# A nanobody against a glycosyltransferase 2-like protein

The target is a glycosyltransferase 2-like domain-containing protein from Alphaproteobacteria.

Target sequence: MLLSVIIPCFNEQKNIDKNIPLIMNYFKKIKIKYEIIIIDDYSNNKIKFSNKKIKILRNKKNYGKGYSIKRGIKNSKGDWILFSDSDMSVEIKQFQKFIKFTKKFDLICGSRGLKESVILKRQSFLREFLGKLFNYYLKILCLTTFQDTQCGFKLLNRSKFIKIVDKLSINGFGFDVDLLVLAKINNLNIIEIPIRWKNSENSKLVIFRDPAYMFFEVIIIFYKKLFNKY

Starting nanobody, numbered sequentially along its chain: QVQLVESGGGLVQAGASLRLSCAASGSLSSVDIALVGWYRQAPGKQRELVAAIFEADGETNYADSVKGRFTISRDRAKNMVYLQMNSLKPEDTAVYYCNFNYVYRGRTEESWGQGTQVTVSS

Here is the predicted structure of the unmutated complex.
Amino acid sequence: MLLSVIIPCFNEQKNIDKNIPLIMNYFKKIKIKYEIIIIDDYSNNKIKFSNKKIKILRNKKNYGKGYSIKRGIKNSKGDWILFSDSDMSVEIKQFQKFIKFTKKFDLICGSRGLKESVILKRQSFLREFLGKLFNYYLKILCLTTFQDTQCGFKLLNRSKFIKIVDKLSINGFGFDVDLLVLAKINNLNIIEIPIRWKNSENSKLVIFRDPAYMFFEVIIIFYKKLFNKY
Amino acid sequence: QVQLVESGGGLVQAGASLRLSCAASGSLSSVDIALVGWYRQAPGKQRELVAAIFEADGETNYADSVKGRFTISRDRAKNMVYLQMNSLKPEDTAVYYCNFNYVYRGRTEESWGQGTQVTVSS
Repeated sequence: MLLSVIIPCFNEQKNIDKNIPLIMNYFKKIKIKYEIIIIDDYSNNKIKFSNKKIKILRNKKNYGKGYSIKRGIKNSKGDWILFSDSDMSVEIKQFQKFIKFTKKFDLICGSRGLKESVILKRQSFLREFLGKLFNYYLKILCLTTFQDTQCGFKLLNRSKFIKIVDKLSINGFGFDVDLLVLAKINNLNIIEIPIRWKNSENSKLVIFRDPAYMFFEVIIIFYKKLFNKY
Repeated sequence: QVQLVESGGGLVQAGASLRLSCAASGSLSSVDIALVGWYRQAPGKQRELVAAIFEADGETNYADSVKGRFTISRDRAKNMVYLQMNSLKPEDTAVYYCNFNYVYRGRTEESWGQGTQVTVSS
């Protein structure tokens, strides 16, 4: 099994320096062959990390997380592709929780369920309400039933996805919904699995950034589904 | 589906210990258990995580308020989950619920027990 780890990155050199060695040590320890693809989304200073297992691809502009992940998928060589955020808000060892489900599922998504319950006590009521509203919005549009679409820790079967990846068109935070709808329409087996996450402050920034834009991206996804553009 | 029954609650004085038990039954051979935990709900408050253990690797998580005092354990052979509660405080007073999070027929589901009352007097 070769695993491709895709890490979208924007102005996160410190996180790359800190966390890439941890990822490498983990996969050496569990004896899984791997490659790491860092997608530098036009950081103010070019992202640097010198190692033969690490490929760095720099975008020509700041296109967004969705664009970066799509580019990483297209440039990967692994049997399976793991998305992971550079801040390791989900530690890389959580991958062990996904392994059993690779036998039955093509897309395995982390869910911030148990740890998110603890973190929700520390989140503002407004953020919690907006998250629930977003999930209701997705359910009303019949796009997904997942409790947490936005977790940045996802494992997918490359051979199943590489032939349909060009249908993904959402560059921003709605990318996760775009991916889930694409997988479902193509009759792929998708599942949501609880994982541990500890770096809640960084996760707040992802959700906080532009809720209105994200809702608009969902309208685009709904149009794509309605008019068979997947 | 998974049915859960909690036991072991009661009234105790501050500083005492209790051990909660959760018995799982039902379609256990048809499910893939992912996460097992204990939650609590005090009157007028939201249900909160106390402790959890992941099935795949045994990794545990504890609420900060119970670290060092509470211990979660799992007996897969007996389909049991335990919560050892030491050095109990009045603020630990709550209804304690067992929760199993599992995959059943291609979907992630959860089951809750009925709860067991723990009351800690000062």

All structures and binding outcomes described here are computed rather than measured.

## The contact face of the three loops

Q: Binder Ala34 (CDR1) rests on target Pro194, binder Phe54 (CDR2) covers target Lys97, Pro194, Ile195 and Arg196, and binder Gly106 (CDR3) grazes target Phe105, Ile190 and Ile191. What does p.Ala34Val/p.Phe54Tyr/p.Gly106Pro do?

A: Predicted binding is reduced, so the start remains the running best. The pose shifts: valine meets target Phe101 and Ile193, tyrosine hydrogen-bonds to the backbone of target Glu116 and Pro194, and proline makes little contact. Binder Glu59 loses its salt bridge to target Lys93, and such losses may outweigh the gains.

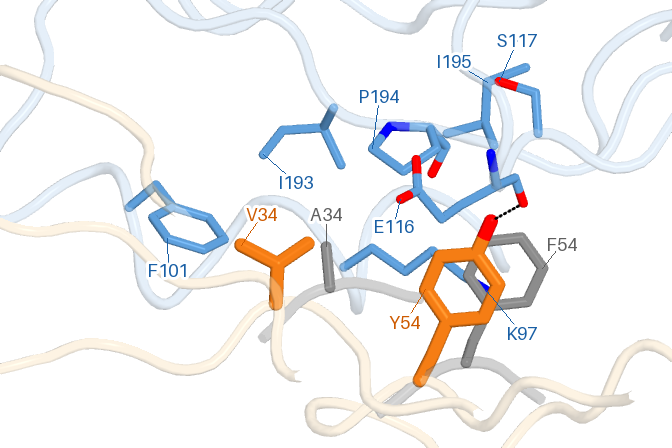
Mutations p.Ala34Val/p.Phe54Tyr, with old side chains gray, new ones orange, and target residues including Phe101, Glu116 and Pro194 blue. Dashes in these pictures mark polar contacts in a single prediction; the text follows the consensus of the predictions, so the two can differ.

Q: Binder Gly106 has no side chain and only skims the patch around target Phe105. How does p.Gly106Lys fare?

A: It is predicted to be advantageous and becomes the running best. Lysine lies against target Phe105 and Asn189 and hydrogen-bonds to the latter. Its hydrocarbon stem and polar tip probably suit this pairing of a ring and an amide.

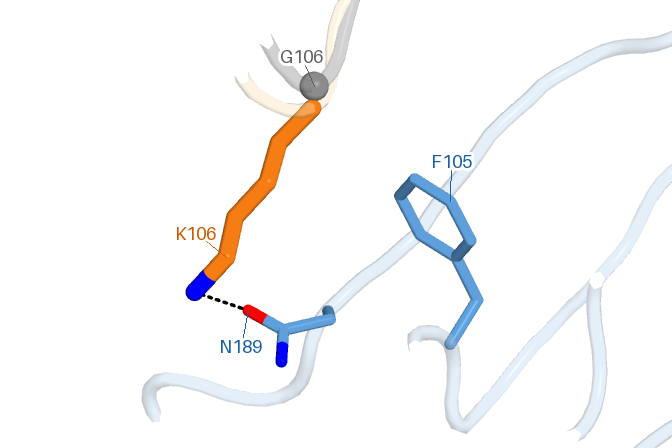
Mutation p.Gly106Lys beside target Phe105 and Asn189.

## CDR1, CDR2 and the lysine-rich helix

Q: Binder Asp32 touches target Lys100 and Phe101 and pairs with Lys104. Binder Asp57 pairs with target Lys97, while binder Arg107 brushes target Ile191. What follows from p.Asp32Glu/p.Asp57Ile/p.Arg107Gln?

A: The calculation strongly disfavors this candidate and cannot place it reliably. Isoleucine cannot form the salt bridge to target Lys97, a plausible cost, although the other mutations may contribute.

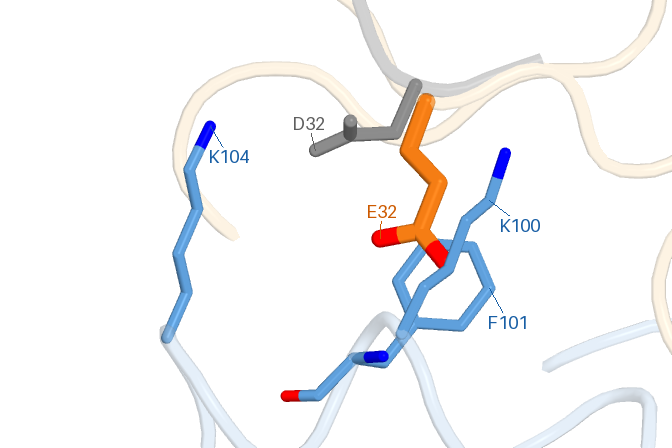
Mutation p.Asp32Glu, overlaid on the earlier pose near target Lys100, Phe101 and Lys104.

Q: Binder Ile33 in CDR1 makes only glancing contact with target Lys100. What is expected of p.Ile33Tyr?

A: It is predicted to be severely damaging, and no dependable pose emerges. So faint a contact does not explain the loss; isoleucine may instead help shape the loop.

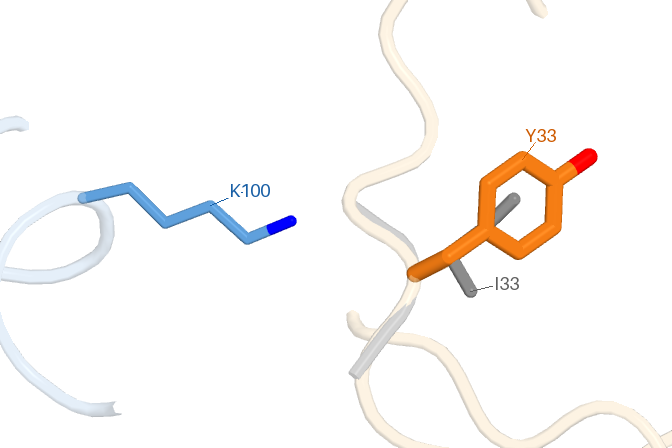
Mutation p.Ile33Tyr, overlaid on the earlier pose near target Lys100.

Q: Binder Phe54 covers target Lys97, Pro194 and Ile195. Binder Glu59 pairs with target Lys93 and Lys97 and hydrogen-bonds to Gln94, close to the like-charged Glu91. Binder Thr108 hydrogen-bonds to the backbone of target Glu192. What does p.Phe54Val/p.Glu59Gln/p.Thr108Asn do?

A: Predicted binding is greatly reduced. The nanobody moves to another surface, with valine on target Pro21, Met24 and Phe49, glutamine on target Asn51 and asparagine on target Leu22. Removing a ring and a charge together probably undermines the original site.

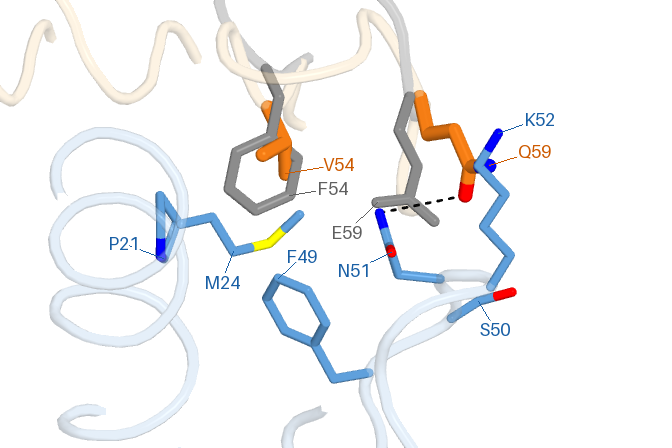
Mutations p.Phe54Val/p.Glu59Gln near target Pro21, Met24, Phe49 and Asn51, with the old binder overlaid on the candidate's pose.

Q: Binder Asp32 pairs with target Lys104, and binder Phe54 and Ala56 both lean on target Lys97. How does p.Asp32Glu/p.Phe54Ile/p.Ala56Leu compare with the running best?

A: It is heavily disfavored by the calculation, and its placement is uncertain. Branched isoleucine may be a poor substitute for a flat ring, but that mutation is not tested alone.

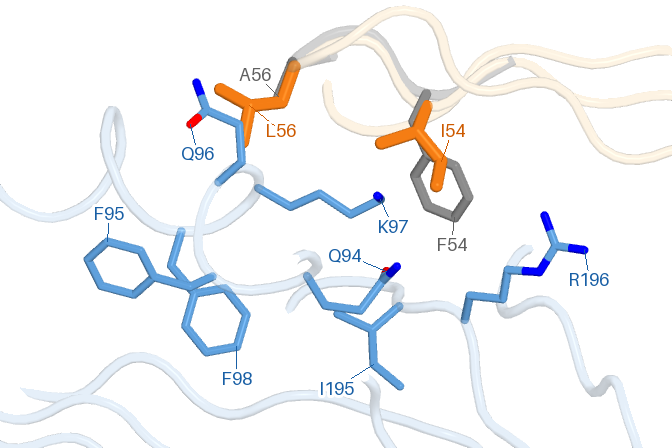
Mutations p.Phe54Ile/p.Ala56Leu, overlaid on the earlier pose near target Lys97, Ile195 and Arg196.

## The hydrophobic patch around target Pro194 and Phe105

Q: Binder Leu35 sits on target Pro194, binder Asp57 pairs with target Lys97, and binder Arg107 just reaches target Ile191. What happens with p.Leu35Tyr/p.Asp57Leu/p.Arg107Val?

A: Predicted binding is sharply reduced, with no trustworthy pose. Crowding by tyrosine and loss of the acidic charge are both possible causes.

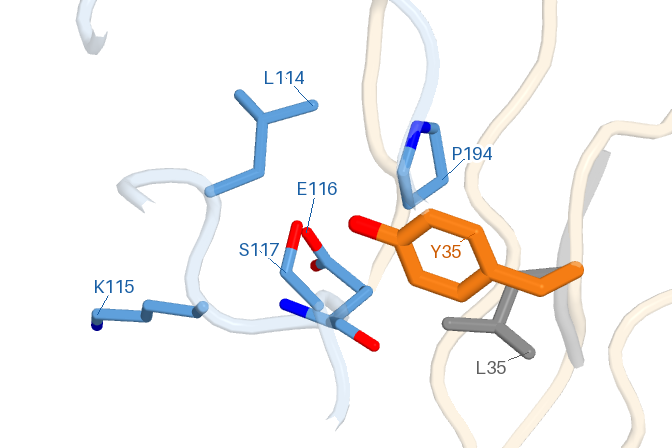
Mutation p.Leu35Tyr, overlaid on the earlier pose near target Leu114, Glu116 and Pro194.

Q: Binder Val103 nestles against target Phe101, Phe105 and Ile191, binder Lys106 meets target Phe105 and Asn189, and binder Asp57 engages target Lys97. What does p.Asp57Asn/p.Val103Leu/p.Lys106Arg bring?

A: The set is predicted to be highly damaging, and its contacts cannot be assigned. Although each replacement resembles the original, together they remove a charge and enlarge two side chains that may already fit closely.

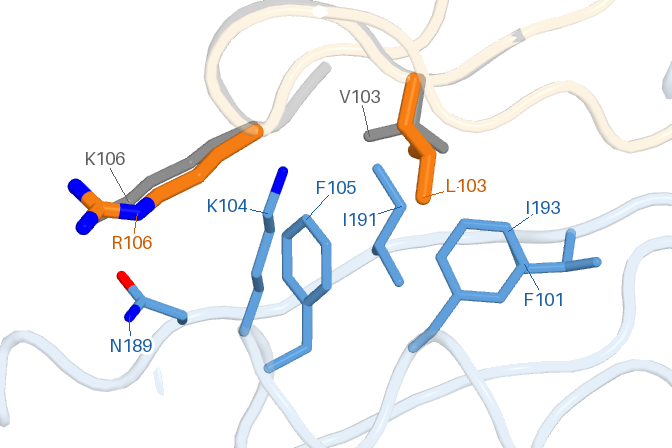
Mutations p.Val103Leu/p.Lys106Arg, overlaid on the earlier pose near target Phe101, Phe105 and Asn189.

Q: Binder Leu35 contacts target Pro194. What is the effect of exchanging it for its isomer, p.Leu35Ile?

A: The calculation strongly disfavors it. Isoleucine keeps target Pro194 and adds Glu116, which also gains a hydrogen bond from binder Tyr39. However, binder Asp32, Ala34 and Phe54 lose contact with target Phe101, Pro194 and Ile195, respectively. Branching nearer the backbone may disturb the neighboring packing.

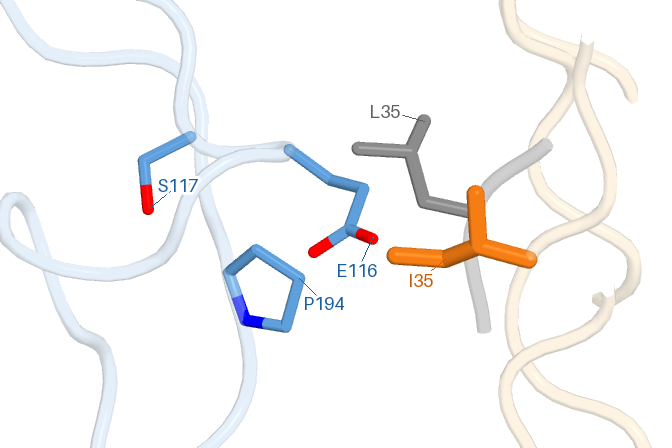
Mutation p.Leu35Ile beside target Glu116, Ser117 and Pro194.

## The helix and its neighboring strand

Q: Binder Ile33 grazes target Lys100, binder Ala56 touches target Lys97, and binder Thr60 has no consistent partner. How does p.Ile33Asn/p.Ala56Leu/p.Thr60Glu fare?

A: Predicted binding is much reduced, and the pose is unresolved. Asparagine might unsettle CDR1, or leucine might crowd the helix; the contacts cannot settle which.

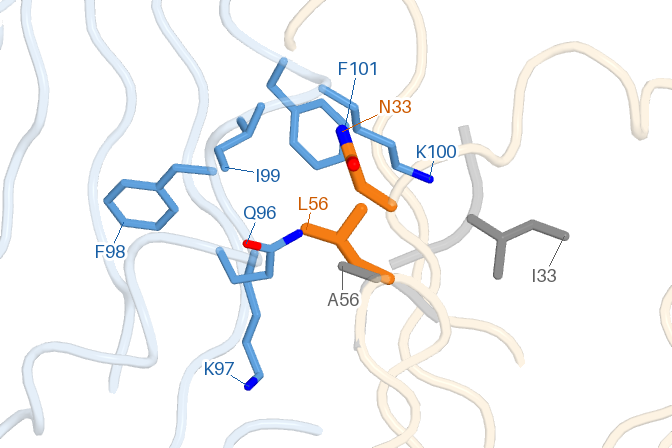
Mutations p.Ile33Asn/p.Ala56Leu, overlaid on the earlier pose near target Gln96, Lys97 and Lys100.

Q: Binder Asp32 and Val103 both touch target Phe101, with binder Ile33 at the fringe of target Lys100. What comes of p.Asp32Pro/p.Ile33Met/p.Val103Thr?

A: These mutations are predicted to be very damaging, leaving no reliable placement. Proline removes the charge facing target Lys104 and threonine brings a hydroxyl to a nonpolar patch, either of which could be costly.

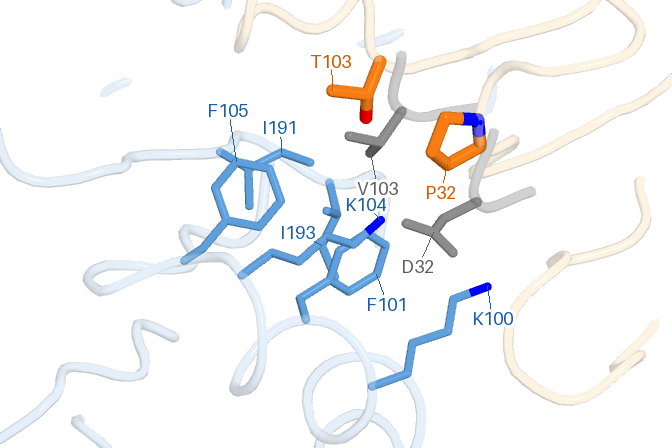
Mutations p.Asp32Pro/p.Val103Thr with target Phe101, Lys104 and Phe105.

Q: Binder Leu35 and Phe54 share target Pro194, while binder Thr108 bonds to the backbone of target Glu192. What does p.Leu35Met/p.Phe54Asp/p.Thr108Val do?

A: Strongly disfavored by the calculation, this candidate finds no convincing pose. Losing both the aromatic surface and threonine's hydroxyl is a likely explanation.

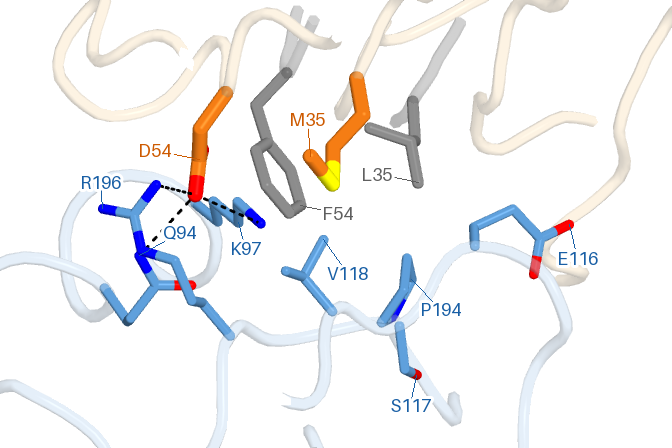
Mutations p.Leu35Met/p.Phe54Asp with target Lys97, Glu116 and Pro194.

Q: Binder Asp32 and Glu59 form salt bridges with the target's helical lysines, and binder Asn61 hydrogen-bonds to target Arg196. What about p.Asp32Glu/p.Glu59Phe/p.Asn61His?

A: Predicted binding is drastically reduced, and the new contacts are uncertain. Phenylalanine cannot reproduce glutamate's polar bonds, which may account for part of the loss.

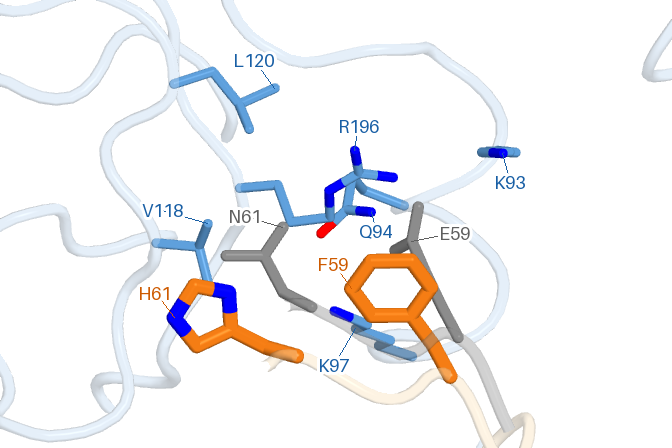
Mutations p.Glu59Phe/p.Asn61His with target Lys93, Gln94, Lys97 and Arg196.

## CDR1 and the center of the interface

Q: Binder Ala34, Leu35 and Asn101 (CDR3) all converge on target Pro194. How does p.Ala34Leu/p.Leu35Ala/p.Asn101His fare?

A: Predicted binding is improved, making this the running best, with binder Lys106 retained. Leucine reaches target Phe101 and Ile193, alanine touches target Glu116, and histidine hydrogen-bonds to that same glutamate. Binder Tyr39, in the framework, gains contact with target Lys115. Moving bulk from position 34's neighbor onto 34 itself may improve the fit alongside the new bond, but no single mutation can take the credit.

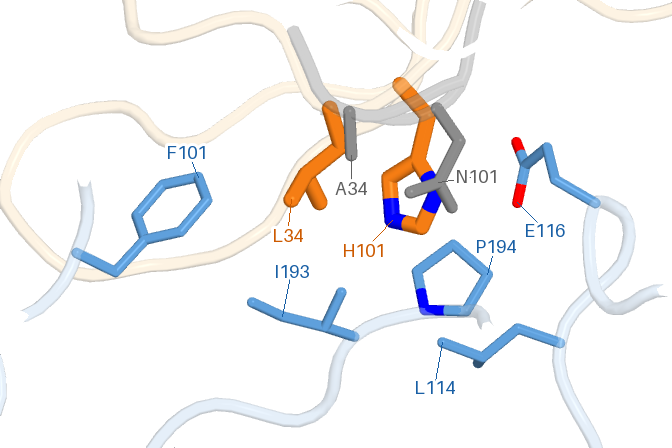
Mutations p.Ala34Leu/p.Asn101His with target Phe101, Glu116, Ile193 and Pro194.

Q: Binder Asp32 now pairs with target Lys100 and Lys104, binder Ala35 touches target Glu116, and binder Ala56 skims target Gln96 and Lys97. What follows from p.Asp32Ser/p.Ala35Leu/p.Ala56Ser?

A: The combination is predicted to be severely damaging. The pose shifts, leucine settles on target Leu114 and Pro194, and both serines make scant contact. The lost salt bridges probably matter, and renewed bulk at 35 may be hard to accommodate beside binder Leu34.

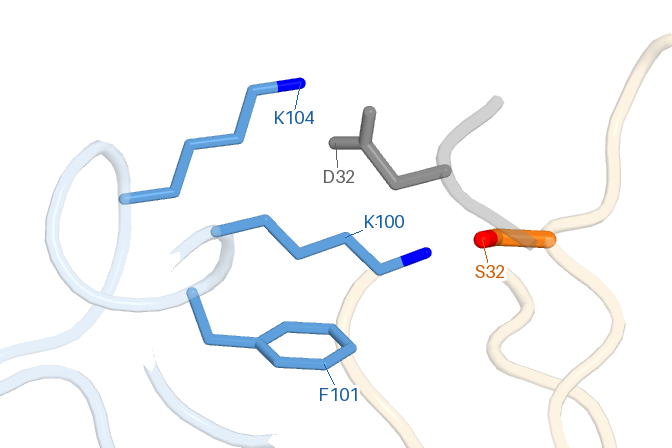
Mutation p.Asp32Ser with target Lys100, Phe101 and Lys104.

## The whole interface

The best design carries p.Ala34Leu/p.Leu35Ala/p.Asn101His/p.Gly106Lys, and its predicted binding is greatly improved over the start.

Final sequence: QVQLVESGGGLVQAGASLRLSCAASGSLSSVDILAVGWYRQAPGKQRELVAAIFEADGETNYADSVKGRFTISRDRAKNMVYLQMNSLKPEDTAVYYCNFHYVYRKRTEESWGQGTQVTVSS

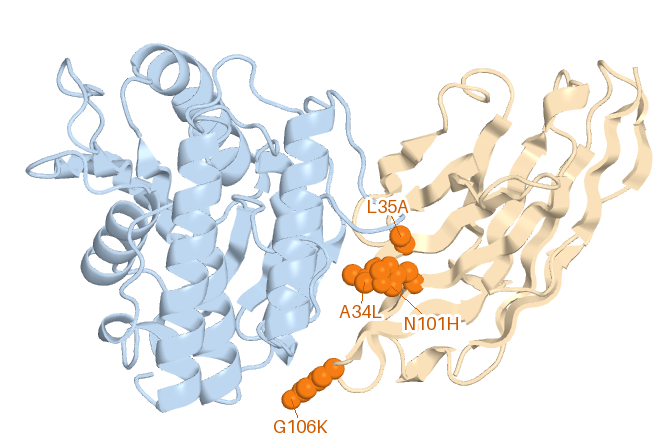
The final complex, with the target pale blue, the binder pale orange and side chains that differ from the start as orange spheres.

The predictions favor a binder that offers acids, Asp32, Asp57 and Glu59, to target Lys97, Lys100 and Lys104. Beside them, nonpolar binder Leu34 and Val103 cover the patch of target Phe101, Phe105 and Ile193, and the ring of binder Phe54 lies on target Lys97 and Pro194. A long, polar-tipped lysine at binder position 106 suits target Phe105 and Asn189, and is the only gain traced to a single mutation.

Small Ala35 and hydrogen-bonding His101 on the binder, both facing target Glu116, are favored as a set with binder Leu34. Similar contacts are no guarantee, since candidates with Val34 or Ile35 reach the same target residues and are disfavored. The calculations argue against tyrosine at binder position 33 and isoleucine at 35. On the less direct evidence of combined mutations, they also discourage altering the three acids or replacing binder Phe54 or Val103.